Researcher: A lysine stands out in this site, held by a salt bridge, a backbone hydrogen bond and phenylalanine rings from an antibody Fv. The target is the PABC domain of Arabidopsis thaliana polyadenylate-binding protein 3.

Its sequence is: PISKLTSSLASASPADRTRMLGEQLYPLVERHEPLHVAKVTGMLLEMDQAEILHLMESPEALKSKVSEALDVLRLSVD

The starting Fv is: VH: QITLKESGPTLVKPTQTLTLTCTFSGFSLSISDLDISWIRQPPGKALEWLALIFSNDFVVNNPSLKSRLTVTKDTSKNQVVLTMTNMDPVDTATYYCARVVGFFIFAYWGQGTLVTVSS VL: DIQMTQSPSSLSTSVGDRVTITCRASQGISSYLAWYQQKPGKAPKLLIYEASTLYSGVASRFSGSGSGTDFTFTISSLQPEDVATYFCQQNYNDDPTFGQGTKLEIK

Predicted starting complex, target first:
């Protein structure tokens, strides 16, 4: 659960924290966006850790953030 | 103008580990601001995507190669590093790094480096 | 794994001719398709993304069309500098795959 993940994150290097958060966030993102999971997950991982942990516990908030990320990604090709 | 340049050995023996470096130079950007992919092209064959490293260091690997690949970023040197273990002659290819935009669109490519795997 | 199949594998035609290359996906990919040009000894260059959108700085004689599984790349009037291999790439999901390429030559 989140409390165990939070404890592990506290002792991890920055790179390990990103990997750990990504591994947990990826399957949750996939439920809302099965096609572009990697790019959306990568973008969401740029947020503050507290916000990422909130998204892991709130399906509605995650759905909203996934939609926002997709919109930004569609506009970023230039 | 953005440039990416691959560097590393051109000849590797079977079972050895390949290490390739992608060096970025650009007027107002740093490698820490870019999503970078590694892609290879065996002689006479289609390109094959290997991995993507995001600006925040999150990495996604081609699942068929995941156990052999490590991708890291060294922002102090504007570099992305690919390590690929247990090289085999079938891994002979030109290796490219490329800037990713949008959803796996490879907008800018390095010149590529040919890596030959043979005894 | 989404397989991309190009046709023809090679093509020889004259300056000024209209060139058509096709790309077929093994499943529907909506419009998530890009076209690249690769000249001998050079890196690939992005020409078209989202099946039909011309990338910035690319000449207007290049165009693309299609959706679903069948896609077409067209050069309206072939120029000498267009000698290259052209390939498609799907970006429908997290496992991008490429066509094997079409080698274009001048007669």
């Amino acid at each position: 659960p989140i409390s165990k993940l939070t404890s592990s994150l506290a002792s991890a290097s920055p790179a390990d924290r990103t990997r750990m958060l990504g591994e947990q966030l990826y399957p949750l993102v996939e439920r809302h966006e099965p096609l572009h999971v990697a790019k959306v997950t990568g973008m969401l991982l740029e947020m503050d850790q507290a916000e990422i942990l909130h998204l892991m516990e709130s399906p509605e908030a995650l759905k909203s953030k996934v939609s926002e990320a997709l919109d930004v990604l569609r506009l970023s090709v230039d | 103008q953005i440039t990416l340049k691959e560097s590393g050995p051109t000849l590797v023996k079977p079972t050895q580990t390949l290490t390739l470096t992608c060096t970025f130079s650009g007027f107002s950007l740093s490698i820490s601001d870019l999503d970078i992919s590694w892609i290879r092209q065996p002689p006479g064959k289609a390109l094959e995507w290997l991995a993507l490293i995001f600006s925040n260091d999150f990495v996604v690997n081609n699942p068929s190669l995941k156990s052999r690949l490590t991708v890291t970023k060294d922002t102090s040197k504007n570099q992305v590093v690919l390590t690929m273990t247990n090289m085999d002659p079938v891994d002979t290819a030109t290796y490219y790094c490329a800037r990713v935009v949008g959803f796996f669109i490879f907008a800018y490519w390095g010149q590529g480096t040919l890596v030959t795997v043979s005894s | 794994d989404i397989q991309m199949t190009q046709s023809p594998s090679s093509l020889s035609t004259s300056v000024g001719d209209r060139v058509t290359i096709t790309c077929r996906a093994s499943q529907g990919i909506s419009s998530y398709l890009a076209w690249y040009q690769q000249k001998p000894g050079k890196a690939p260059k992005l020409l078209i993304y989202e099946a039909s959108t011309l990338y910035s700085g690319v000449a207007s004689r290049f165009s693309g069309s299609g959706s679903g599984t069948d896609f077409t790349f067209t050069i309206s009037s072939l120029q000498p500098e267009d000698v290259a291999t052209y390939f498609c790439q799907q970006n429908y999901n997290d496992d991008p795959t490429f066509g094997q390429g079409t080698k274009l030559e001048i007669k």

Modeller: That lysine is K39. Target residues carry no prefix, while H: and L: mark the binder's heavy and light chains, each numbered sequentially. All structures and binding effects here are computed, not measured.

Researcher: L:Y32, in CDR-L1, rests against H36. Could L:Y32H cost the binder some of its grip?

Modeller: No, the predicted grip stays about as before. Histidine makes no steady contact, and L:D94 loses its hydrogen bond to Y26, so neither interaction seems essential. The tyrosine stays.

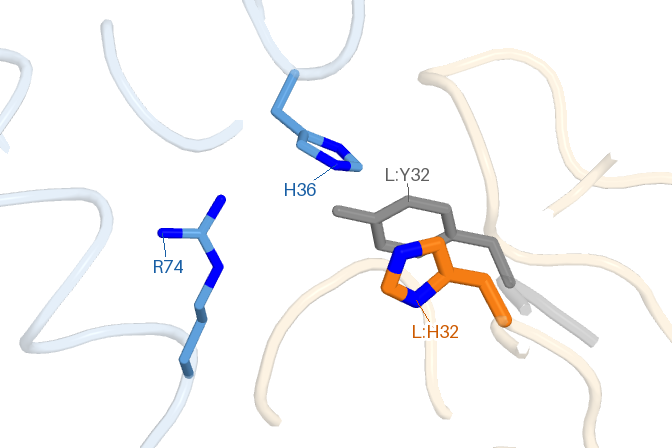
L:Y32H near H36 and R74, with the old side chain gray, the new one orange and target residues blue. Each close-up shows one of several predicted models, with close polar atoms joined by dashes; the description keeps to bonds found in a majority of the models.

Researcher: H:Y108, in CDR-H3, only grazes D78. Would H:Y108D compromise the binder's hold?

Modeller: Unlikely; the modelled hold is much the same, and the substitution is not kept. Aspartate finds no stable partner. Packing is lost between H:V101 and V77, H:F103 and R74, and H:F104 and K39, so the contacts don't explain the tolerance.

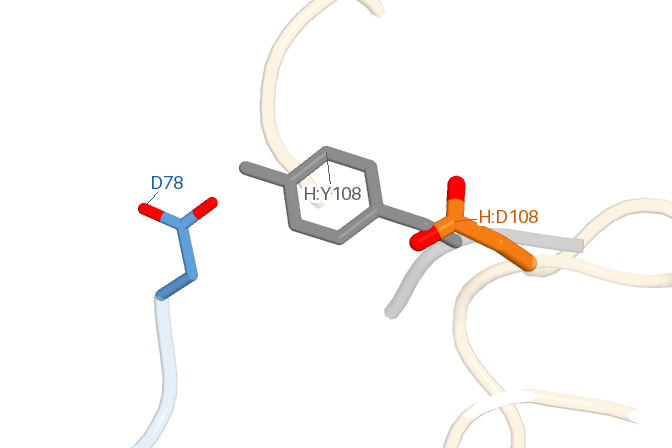
H:Y108D beside target D78.

Researcher: L:D94, in CDR-L3, lies against H36, V37 and A38, and hydrogen-bonds to Y26 and the backbone of L35, V37 and A38. What's the binding outcome of L:D94Q?

Modeller: A large predicted reduction, with no reliable bound arrangement. A short carboxylate suits the exposed backbone amides at the start of a helix, and the longer, neutral glutamine probably cannot cap this one as well.

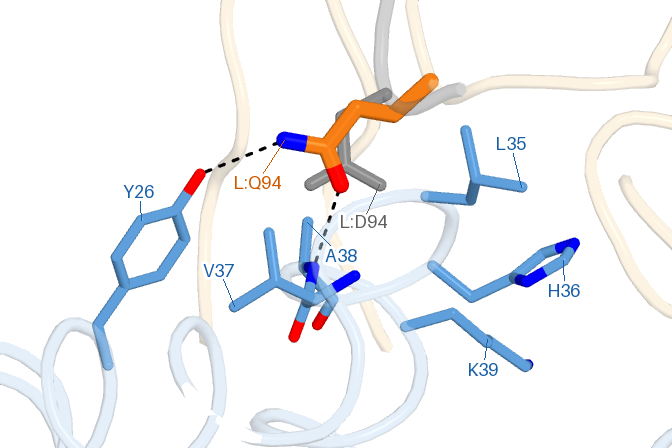
L:D94Q with target Y26 and L35 through K39.

Researcher: Back at the tyrosine against H36, is L:Y32F expected to be affinity-enhancing or affinity-reducing?

Modeller: Expected to be neither. Phenylalanine keeps the H36 contact, suggesting that the hydroxyl adds little in this setting. The starting sequence remains the working design.

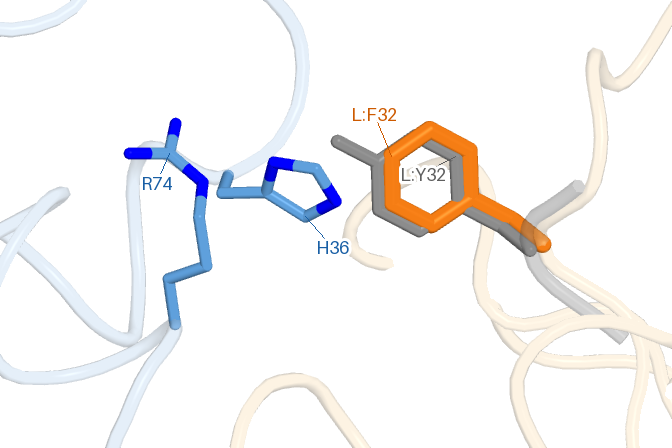
L:Y32F near target H36 and R74.

Researcher: After L:D94W replaces the aspartate bonded to V37 and A38, does the mutant bind more or less avidly?

Modeller: Far less avidly, by prediction, and it cannot be placed with confidence. The bulky indole presumably fits poorly, and it has no oxygen to accept those backbone hydrogen bonds.

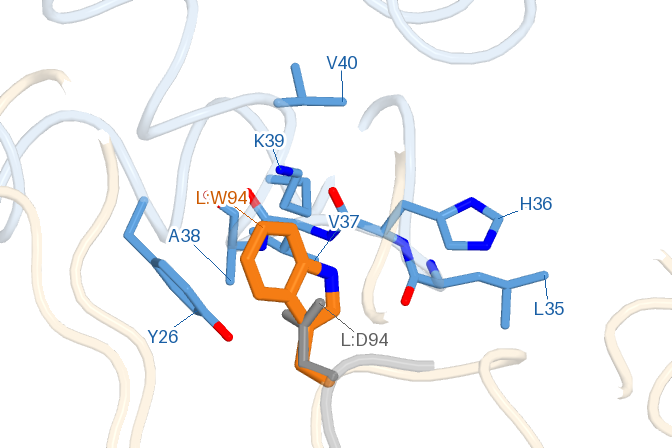
L:D94W laid onto the earlier design's pose, with target Y26 and L35 through V40.

Researcher: H:F58, in CDR-H2, contacts G22, T41 and L45. L:Y92, in CDR-L3, leans on L35 and makes a backbone hydrogen bond to H36. Would you expect H:F58Y + L:Y92N to loosen the hold?

Modeller: No, the predicted hold tightens, and this becomes the working design. H:Y58 keeps the same partners, while L:N92 only brushes L35 and H36. The contacts offer no clear explanation, and neither substitution can be credited alone.

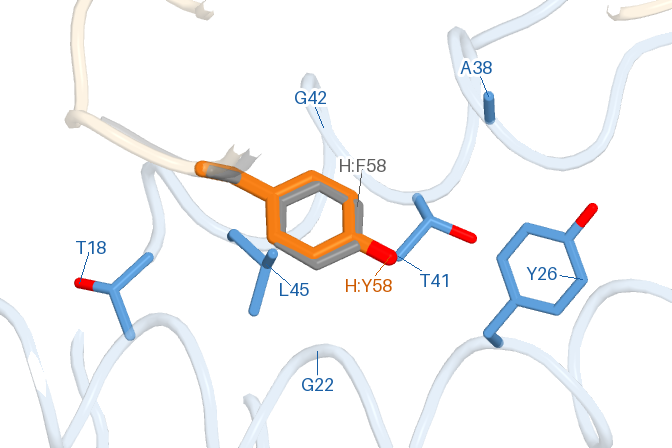
H:F58Y among target residues including G22, T41, G42 and L45.

Researcher: L:L54, in CDR-L2, scarcely reaches D78. Could L:L54R cost some grip?

Modeller: No, the computed grip is about the same. Arginine also just skims D78, probably too peripheral for the opposite charges to pair usefully. Leucine stays.

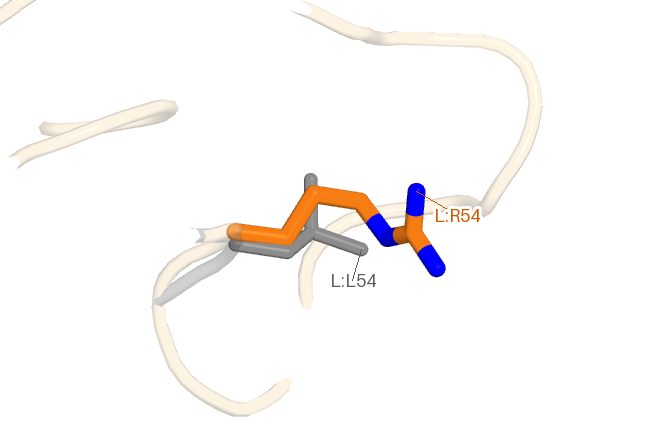
L:L54R, with no target residue close enough to be drawn.

Researcher: Would L:D94Y, replacing the aspartate that meets Y26 and L35 through A38, likely compromise the hold?

Modeller: Yes, severely in the prediction, with no dependable complex. Tyrosine can hydrogen-bond, but its hydroxyl probably sits too far out to stand in for the carboxylate.

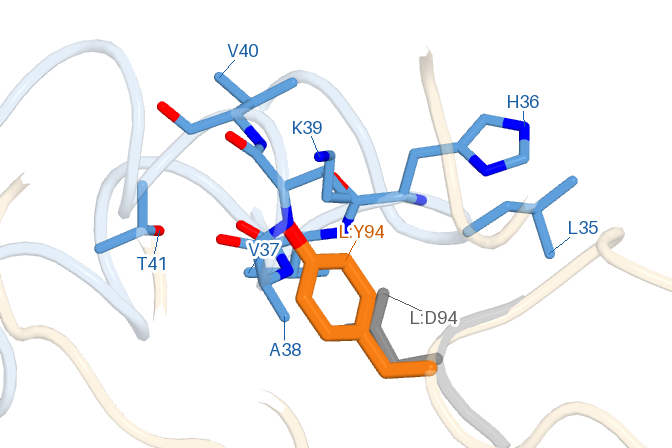
L:D94Y laid onto the earlier design's pose, with target L35 through T41.

Researcher: H:F103, in CDR-H3, nestles against H36, L70, L73 and R74, and framework residue L:Y49 against V77 and D78. What's the binding outcome of H:F103Y + L:Y49F?

Modeller: A large computed reduction, leaving no trustworthy placement. Adding a hydroxyl near the target's leucines could be costly, as could removing one near D78, but this mutant cannot separate the two.

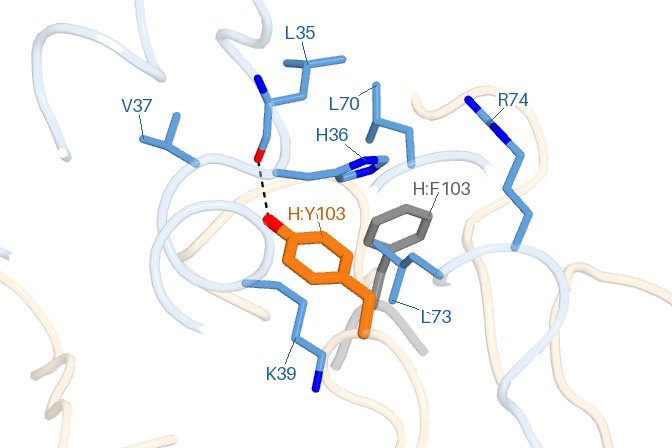
H:F103Y among target residues including H36, L70, L73 and R74.

Researcher: Take that same phenylalanine, between H36 and the helix carrying L73. Is H:F103L expected to enhance or reduce affinity?

Modeller: Expected to enhance it, and it joins the working design. Leucine keeps H36 and L73, gives up L70 and R74, and gains K39, while L:Y32 now hydrogen-bonds to R74. A smaller hydrophobic side chain may let these neighbours settle more comfortably.

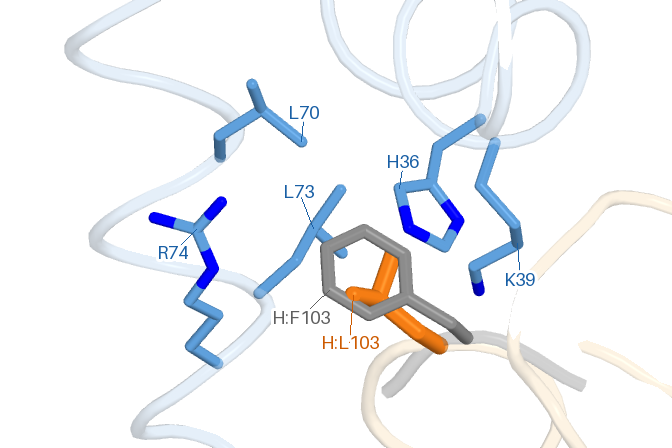
H:F103L with target H36, K39, L70, L73 and R74.

Researcher: So H:L103 touches H36, K39 and L73. After H:L103I, is binding more or less avid?

Modeller: Less avid, the prediction suggests, so leucine stays. Isoleucine retains H36 and L73 but loses K39, although L:D94 regains its bond to Y26. Branching nearer the backbone probably fits less well, so shape seems to matter alongside size.

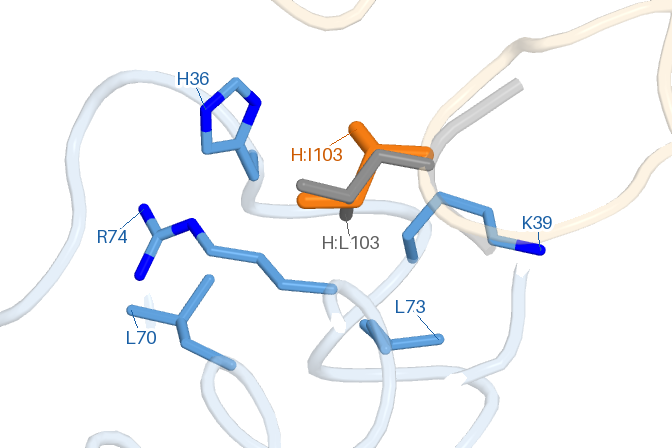
H:L103I with target H36, K39, L70, L73 and R74.

Researcher: L:Y55, in CDR-L2, lies against V77 in the working design. Would you expect L:Y55R to loosen the hold?

Modeller: Yes, the modelled hold loosens. Arginine makes only glancing contact with D78, and H:L103 loses K39. A positive charge near the acidic end of the target apparently cannot replace the ring's packing.

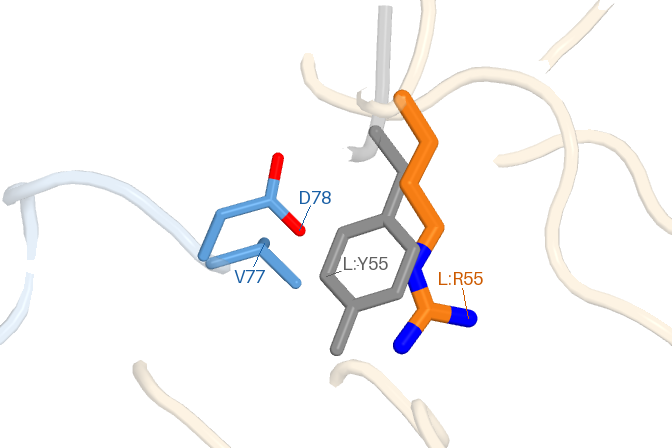
L:Y55R beside target V77 and D78.

Researcher: Could L:Y55N, exchanging that ring on V77 for a small amide, cost some grip?

Modeller: Yes, the predicted grip loosens. Asparagine has no lasting contact with the target, probably because it is too short. Together with the arginine mutant, this argues for the broad surface of tyrosine, which is retained.

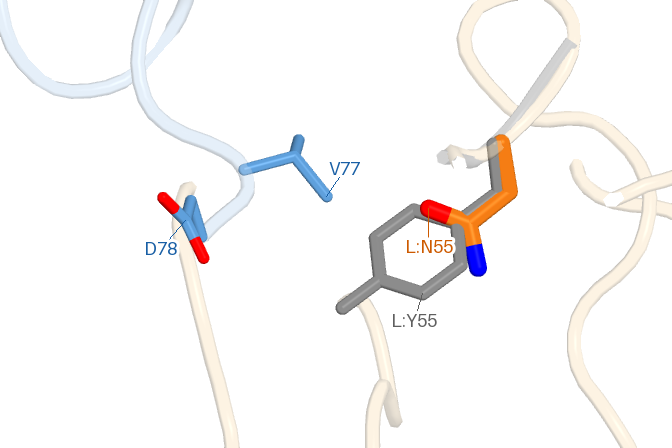
L:Y55N beside target V77 and D78.

Researcher: H:V101, in CDR-H3, also touches V77. Would H:V101Y likely compromise the hold?

Modeller: Yes, it is predicted to, so valine stays. Tyrosine still meets V77, and the contacts don't reveal the cause. Its extra bulk may be awkward here.

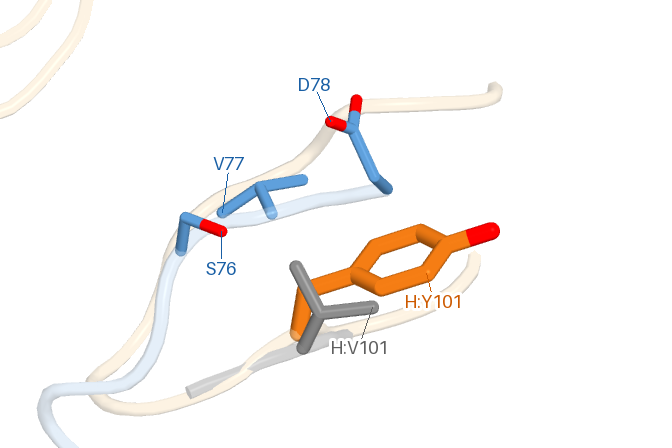
H:V101Y near target S76, V77 and D78.

Researcher: In the working design, L:D94 still engages L35 through A38 but lacks the Y26 bond. What's the binding outcome of L:D94Y here?

Modeller: A large predicted reduction, again without a credible bound structure. Since there is no Y26 bond to lose, the fit against the helix backbone is the likelier reason aspartate matters.

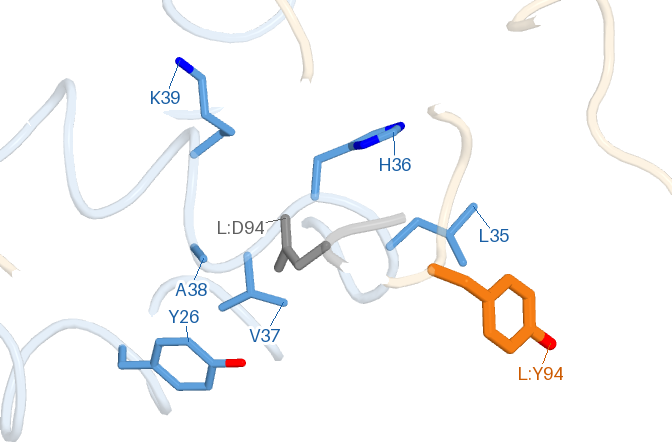
L:D94Y laid onto the earlier design's pose, with target Y26 and L35 through K39.

Researcher: L:Y32 now rests on H36 and hydrogen-bonds to R74. Is L:Y32E expected to be affinity-enhancing or affinity-reducing?

Modeller: Expected to be enhancing, and it is carried forward. Glutamate hydrogen-bonds to H36 and forms a salt bridge with R74, which H:L103 now also touches. The gain plausibly comes from charge pairing, something histidine and phenylalanine cannot offer, though those mutants have a different background.

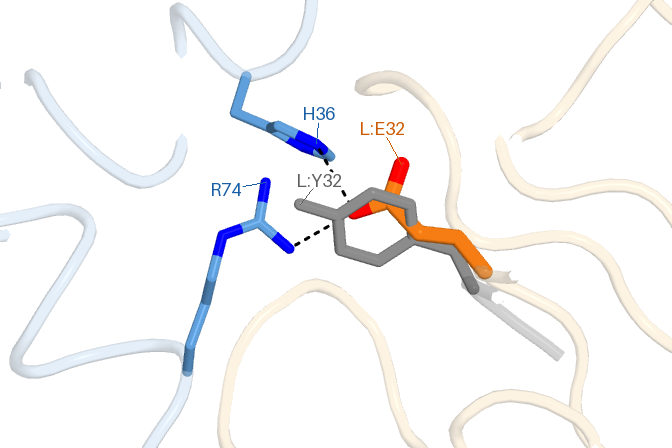
L:Y32E near target H36 and R74.

Researcher: With that glutamate in place, L:D94 still bonds to the backbone of L35, V37 and A38. After L:D94W, is binding more or less avid?

Modeller: Far less avid, as computed, and no convincing placement emerges. The gains elsewhere apparently cannot make up for losing the helix cap, so aspartate stays.

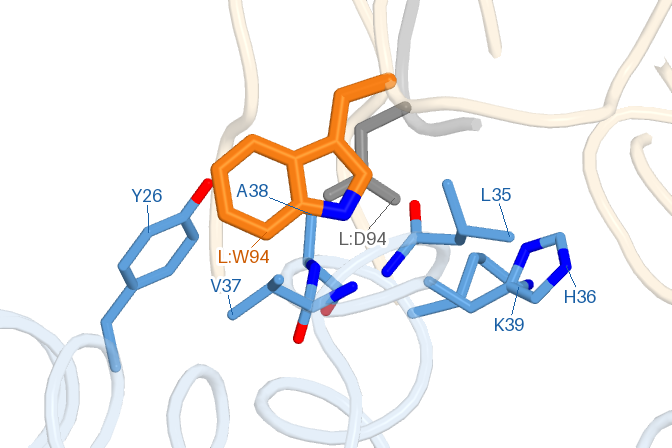
L:D94W laid onto the earlier design's pose, with target Y26 and L35 through K39.

Researcher: Which design comes out best overall?

Modeller: The one carrying H:F58Y + H:F103L + L:Y32E + L:Y92N. It is predicted to bind far better than the start, with a confidently modelled interface.

Its sequence is: VH: QITLKESGPTLVKPTQTLTLTCTFSGFSLSISDLDISWIRQPPGKALEWLALIFSNDYVVNNPSLKSRLTVTKDTSKNQVVLTMTNMDPVDTATYYCARVVGLFIFAYWGQGTLVTVSS VL: DIQMTQSPSSLSTSVGDRVTITCRASQGISSELAWYQQKPGKAPKLLIYEASTLYSGVASRFSGSGSGTDFTFTISSLQPEDVATYFCQQNNNDDPTFGQGTKLEIK

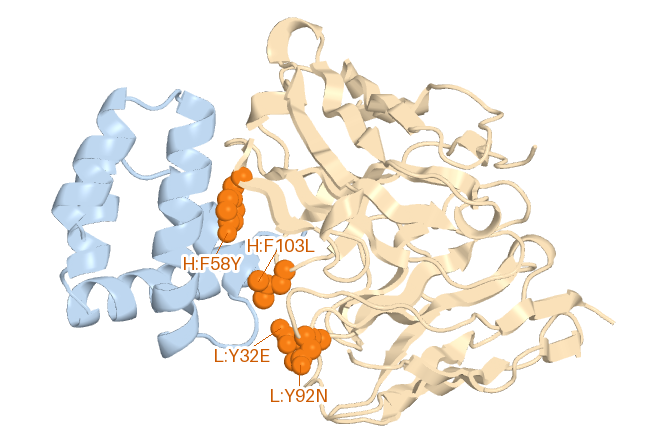
The whole final complex, with the target pale blue, the binder pale orange and side chains that differ from the start as orange spheres.

Researcher: What does this target want from a binder?

Modeller: The predictions favor well-placed acids: aspartate at L:94 against the backbone of V37 and A38, and glutamate at L:32 for H36 and R74. They favor leucine at H:103, fitting among H36, K39, L73 and R74, with tyrosine at L:55 and a compact valine at H:101 along the target's V77 and D78 tail.

The modelled interface also has H:D35 paired with K39, H:F54 and H:F104 against that lysine, and H:S55 and H:N56 bonded to E46, though no mutant probes these. An aromatic ring at H:58 covers G22, T41 and L45, with tyrosine there supported only together with L:N92.

The predictions weigh most heavily against glutamine or large aromatics at L:94, and against the pair H:F103Y + L:Y49F. They also disfavor isoleucine at H:103, tyrosine at H:101, and arginine or asparagine at L:55.